# Side-chain swaps in an antibody Fv against an Eggerthella response regulator

The target is a response regulator transcription factor from Eggerthella sinensis, possibly just one domain of it.

Target sequence: EAPEDAARRLSQSIVARCDEIAAAYALSPRETEVFMLLAQGRTCSFVQEELVLAESTVKTHMSHIYGKLGVSGRQEMMDLLFGESKEKTGA

Starting Fv: VH: QVQLVESGGGVVQPGGSLRLSCAASGFTFSKDPMHWVRQVPGKGLEWVAIILHLNGLTYYADSVQGRFTISRDNSKKTLFLRMNSLRAEDTAVYYCAKDDNDTMYFDYWGQGTLVTVSS VL: DIQMTQSPSTLSASVGDRVTITCRASQGKNIEIAWYQQKPGKAPKLLIYKNDILESGVPSRFSGSGSGTEFTLTITSLQPEDFATYYCQQDSLRQTFGQGTKVEIK

The site is largely helical, centered on P29, R30 and E33, with a loop just before P29 and another at V52 to A54. Binder residues are labelled heavy or light, and unlabelled residues are the target's. Numbering runs sequentially along each chain.

All structures and effects here, whether gains, losses or ties, are computational estimates rather than measurements. Each candidate is built from and compared with the incumbent, the best design so far.

## Heavy I50→W + light S92→L + light L93→H

Heavy I50 rests on P29 and light S92 on A26. Light L93 touches P29 and T32 and hydrogen-bonds to L27, backbone to backbone. The candidate is predicted to weaken binding greatly. No reliable pose emerges, so crowding by the larger side chains is only a guess.

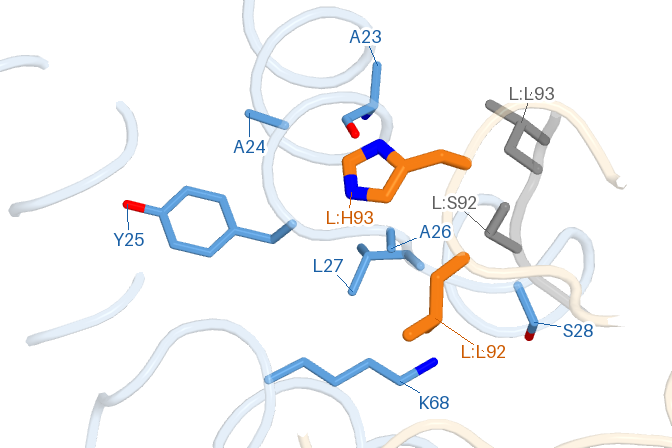
Light S92→L and L93→H, overlaid on the earlier pose near A26 and L27, with old side chains gray, new ones orange and target residues blue. Here and below, any dashes link polar atoms that lie close in one sampled model; the text counts only contacts that most of the models share.

## Heavy D102→E + light D91→N

Heavy D102 grazes T57, while light D91 skims L27 to P29 and K68. The calculation favors this pair, which becomes the incumbent. Heavy E102 lies against T57 and hydrogen-bonds to it, probably thanks to its extra methylene. Light N91 stays peripheral.

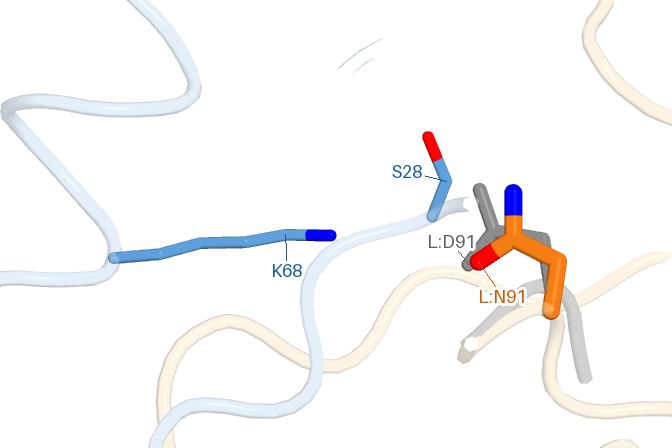
Light D91→N near S28 and K68.

## Light E32→S + light S92→W

Light E32 sits near the like-charged E31, and light S92 contacts A26. These swaps are expected to hurt badly. The complex cannot be modelled with confidence. Tryptophan may be too bulky beside A26, outweighing any relief of charge repulsion.

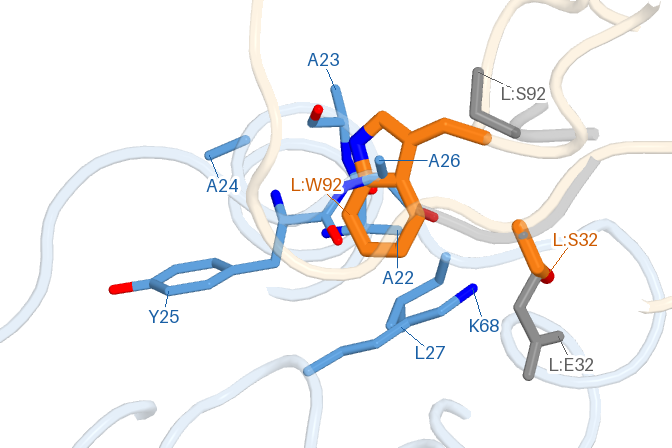
Light E32→S and S92→W, overlaid on the earlier pose near A26 and K68.

## Heavy P33→I

The proline, in CDR-H1, touches only P29. The swap is expected to enhance affinity and is carried forward. Heavy I33 spans P29, R30 and E33, probably using the hydrocarbon stems of the charged pair as a packing surface. The gain comes despite a lost salt bridge between heavy D32 and R30.

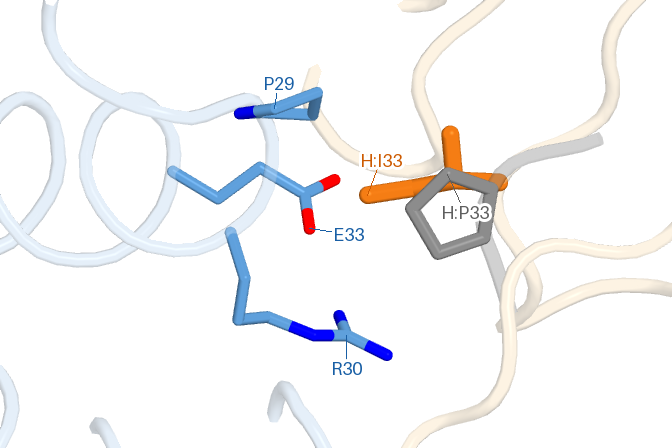
Heavy P33→I with P29, R30 and E33.

## Heavy N55→Y + heavy D99→E + light N30→L

All three original residues make only glancing contact: heavy N55 with V15 and Q40, heavy D99 with P29, and light N30 with G67 and K68. The trio is predicted to strengthen binding and takes over as incumbent. Heavy Y55 covers V15 and hydrogen-bonds to Q40, heavy E99 reaches P29, and light L30 settles on G67 and K68. Each plausibly fills a gap, though their contributions cannot be separated.

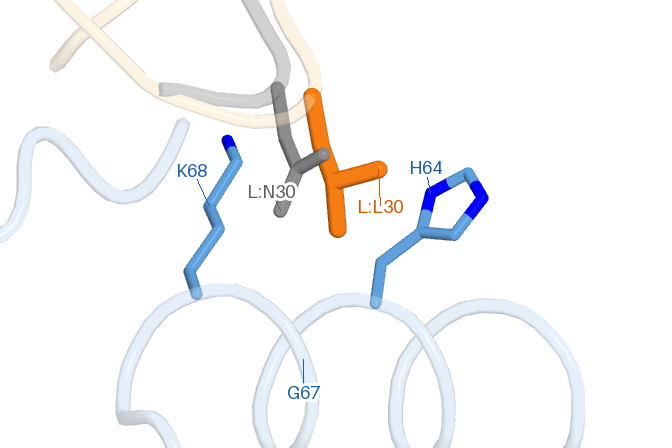
Light N30→L beside H64, G67 and K68.

## Heavy I33→M + light E32→D + light Q95→F

Heavy I33 covers P29, R30 and E33, light E32 now leans on H64, and light Q95 brushes P29. The calculation disfavors the combination. Heavy M33 keeps the same partners and light F95 meets P29, but light D32 loses H64, heavy E99 leaves P29 and light L30 leaves G67. These losses may outweigh the additions.

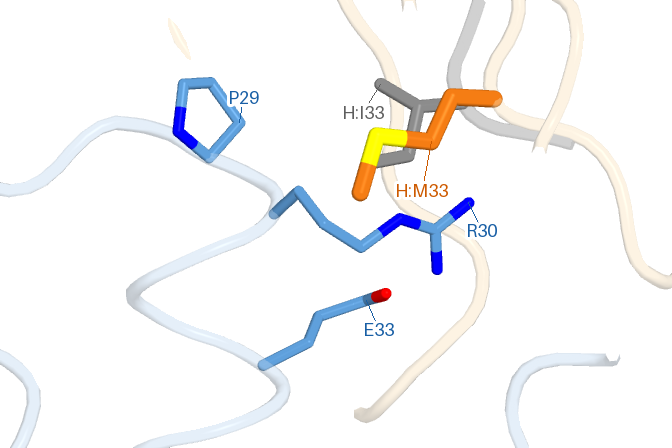
Heavy I33→M with P29, R30 and E33.

## Light N91→D + light S92→T

Light N91 skims S28 and P29, and light S92 sits on A26. Predicted binding is essentially unchanged, so the incumbent stays. Both replacements keep those contacts. Since restoring aspartate costs little, heavy E102 probably supplied the gain from their earlier pairing.

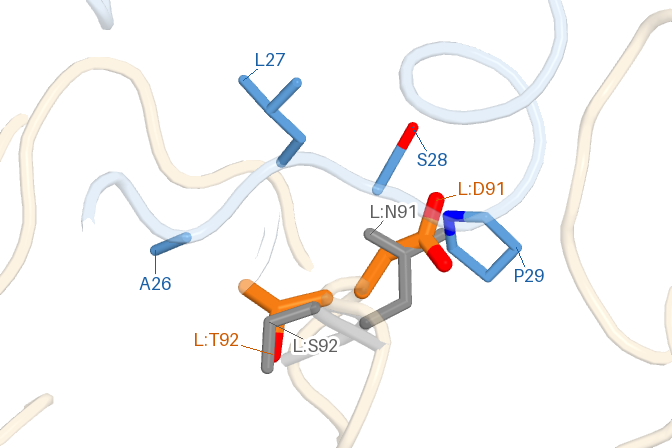
Light N91→D and S92→T along A26 to P29.

## Heavy I33→D

The isoleucine lies across P29, R30 and E33. Replacing it is expected to reduce affinity sharply. Heavy D33 finds no stable partner and the pose moves. A carboxylate probably suits neither the nonpolar ring of P29 nor the negative charge of E33.

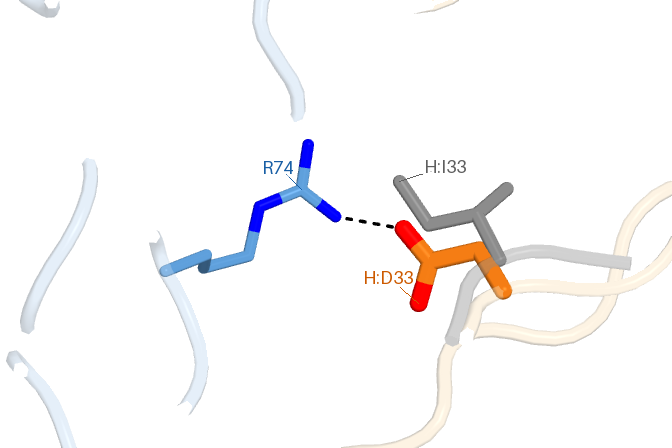
Heavy I33→D, with the old binder overlaid on the new pose and R74 drawn.

## Heavy L52→F + heavy L54→I + light N91→V

Heavy L52 contacts E33. Heavy L54 touches E33, M36 and L37, and its backbone hydrogen-bonds to E33. Light N91 grazes S28 and P29. This candidate is strongly disfavored by the calculation. Heavy F52 adds P29 and T32, but heavy I54 loses the hydrogen bond and M36, and light L93 comes off P29. The ring may displace its neighbors, or the altered branching may distort CDR-H2.

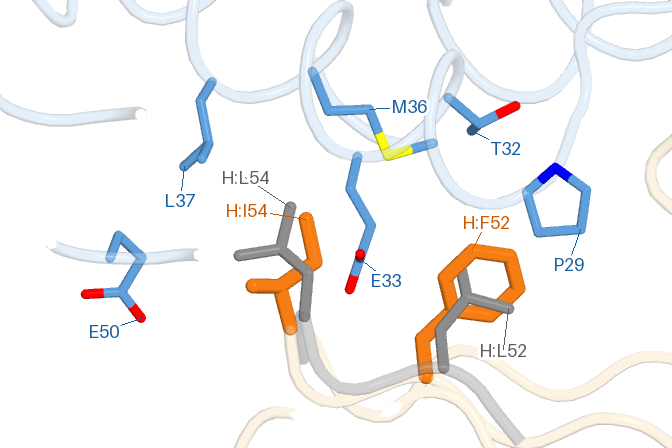
Heavy L52→F and L54→I near P29, T32, E33, M36 and L37.

## Light S92→T

The serine rests on A26. Alone, this swap is expected neither to help nor to hurt, and it is not kept. Threonine holds the same contact, suggesting room for a methyl group but no reward for it.

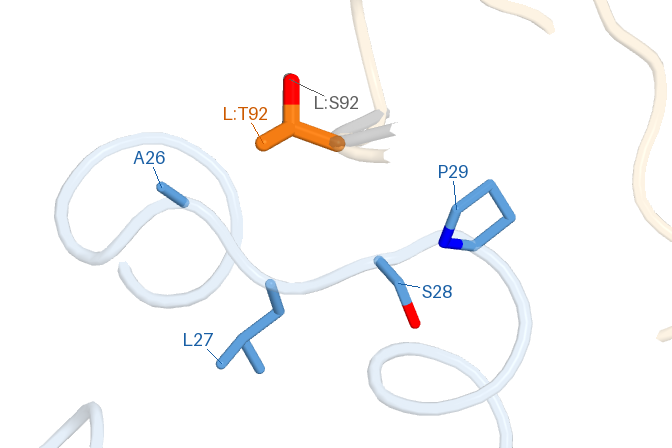
Light S92→T beside A26 and L27.

## Heavy H53→I + heavy F106→I + light I31→L

Heavy H53 hydrogen-bonds to E50 and, through its backbone, to E33. The other two have no lasting target contact. The calculation rates the candidate level with the incumbent, which remains. Heavy I53 keeps only the backbone bond, while heavy L54 trades M36 for E50 and L51. The histidine's bond to E50 seems replaceable.

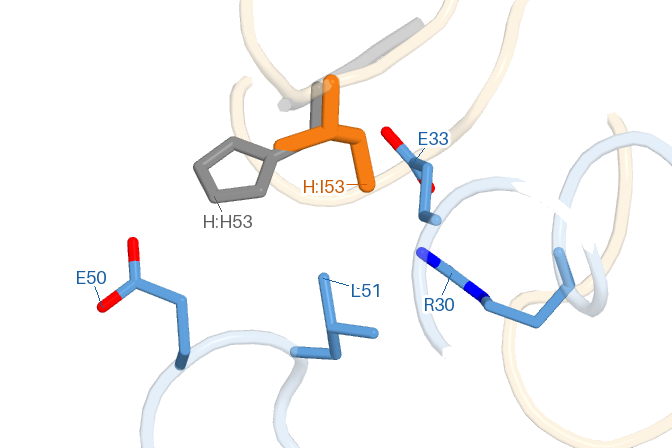
Heavy H53→I near E33, E50 and L51.

## Heavy H53→A + heavy L57→N + heavy M104→S

Heavy H53 bonds to E33 and E50, heavy L57 lies on M36, and heavy M104 on R30 and H61. Together the swaps are expected to help, giving a new incumbent. Heavy A53 retains the backbone bond to E33, while heavy N57 and S104 only skim the target. Heavy K31 gains a salt bridge to E50, heavy L54 reaches E50 and heavy L52 regains P29. Less bulk may let the loops seat better, but no single swap can be credited.

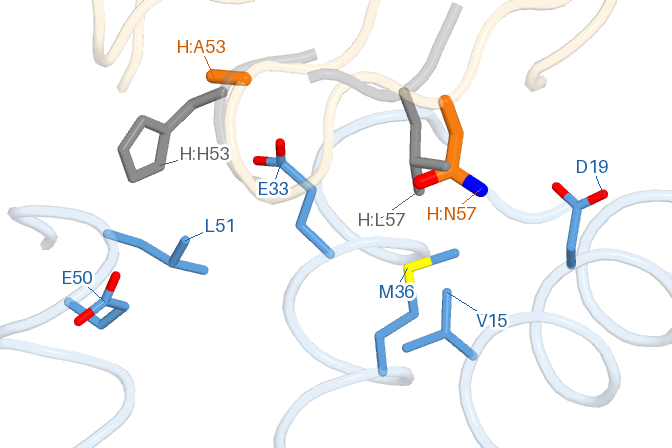
Heavy H53→A and L57→N near E33, M36 and E50.

## Heavy I33→K + light E32→N

Heavy I33 bridges P29, R30 and E33, while light E32 just reaches H64. A large drop in affinity is predicted. Heavy K33 forms a salt bridge with E33 but sits near the positive R30. Heavy K31 loses its bonds to E50, and light N32 has no steady contact. With opposite charges side by side, this patch probably repels either sign.

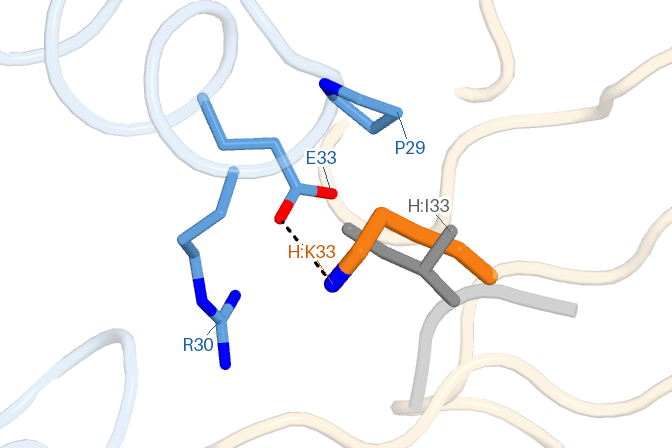
Heavy I33→K with P29, R30 and E33.

## Heavy I50→Y + light E32→F + light N91→T

Heavy I50 sits on P29, light E32 grazes H64, and light N91 brushes S28 and P29. The set is predicted to weaken binding severely. Heavy Y50 still meets P29 and the other replacements stay marginal, but light L93 loses P29 and heavy E102 no longer lies against T57. As with tryptophan, a ring here may crowd the center, though neither is tested alone.

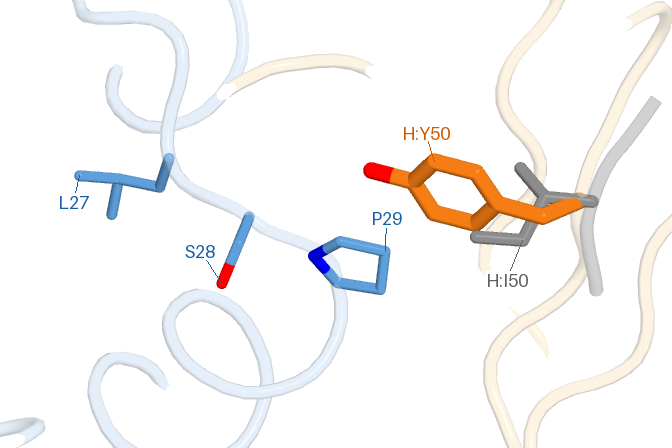
Heavy I50→Y near L27, S28 and P29.

## Heavy A53→V

The alanine's backbone hydrogen-bonds to E33. This swap is expected to hurt. Heavy V53 keeps that bond, but heavy K31 loses its salt bridge to E50, heavy L54 shifts from E50 to M36, and heavy E102 loses a hydrogen bond to the A54 backbone. Extra bulk probably disturbs the seating, consistent with isoleucine offering no evident advantage over histidine.

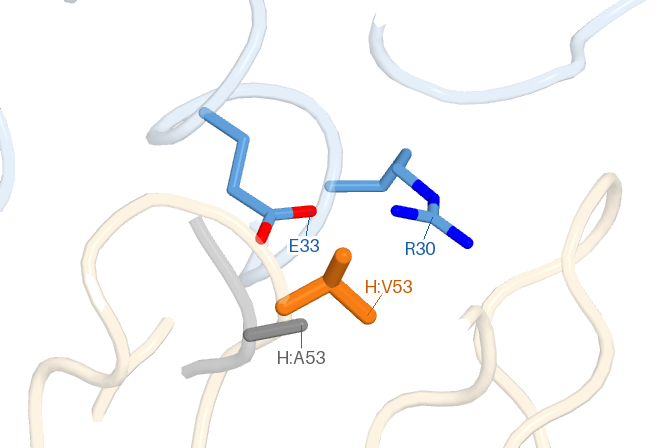
Heavy A53→V beside R30 and E33.

## Heavy S104→R + light L93→M

Heavy S104 skims R30 and H61. Light L93 now contacts A22, A23, P29 and T32, alongside its backbone bond to L27. The pair is expected to reduce affinity. Heavy R104 packs against R30 and H61 and forms a salt bridge with E31, while light M93 gives up both alanines. The salt bridge may not repay the loss of leucine's branched fit.

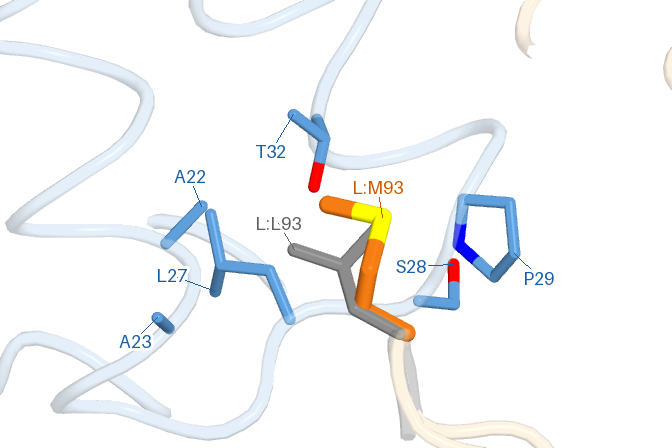
Light L93→M among A22, A23, L27, P29 and T32.

## Heavy E99→M + light L30→T + light E32→Q

Heavy E99 touches P29, light L30 covers H64, G67 and K68, and light E32 grazes H64. The calculation disfavors these swaps. Heavy M99 and light Q32 keep similar contacts, but light T30 only brushes K68, and light L93 loses A23 and T32. Reduced nonpolar packing is the likely cost.

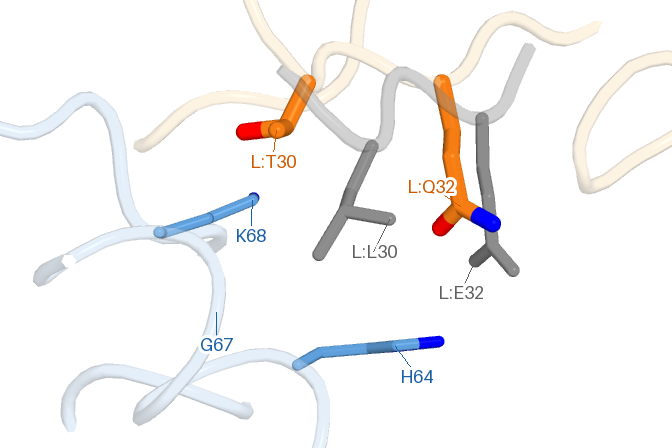
Light L30→T and E32→Q near H64, G67 and K68.

## The resulting design

The best design overall carries heavy P33→I + H53→A + N55→Y + L57→N + D99→E + D102→E + M104→S, with light N30→L + D91→N. It is predicted to bind far more strongly than the starting Fv, with a confidently modelled interface.

Final Fv: VH: QVQLVESGGGVVQPGGSLRLSCAASGFTFSKDIMHWVRQVPGKGLEWVAIILALYGNTYYADSVQGRFTISRDNSKKTLFLRMNSLRAEDTAVYYCAKEDNETSYFDYWGQGTLVTVSS VL: DIQMTQSPSTLSASVGDRVTITCRASQGKLIEIAWYQQKPGKAPKLLIYKNDILESGVPSRFSGSGSGTEFTLTITSLQPEDFATYYCQQNSLRQTFGQGTKVEIK

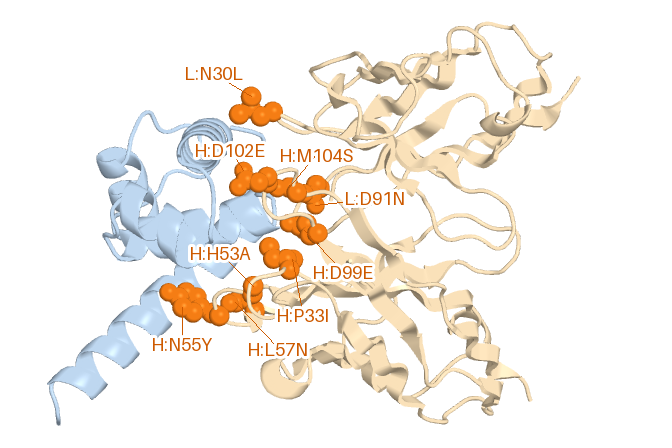
The final complex, with the target pale blue, the binder pale orange and changed side chains as orange spheres.

## What this target wants

The predictions favor an aliphatic core around P29, built from heavy I33, I50 and L52 and light L93, with heavy E99 alongside. Isoleucine at heavy 33 has the most direct support. Backbone hydrogen bonds anchor this core, from heavy A53 and L54 to E33 and from light L93 to L27. Small side chains suit heavy 53 and light 92.

Around the edge, the favored designs reach farther: heavy E102 to T57, heavy Y55 to V15 and Q40, and light L30 to H64, G67 and K68. They also pair heavy K31 with E50, heavy Y59 with D19 and heavy N101 with R30.

The calculations argue against either charge at heavy 33 and against valine in place of alanine at heavy 53. Evidence from combined swaps also cautions against aromatics at heavy 50 or 52, bulk at light 92, and replacing the leucines at heavy 54, light 30 or light 93. Every candidate altering light E32 is disfavored, though that swap is never isolated. A new salt bridge does not guarantee a predicted gain, especially when neighboring contacts are lost.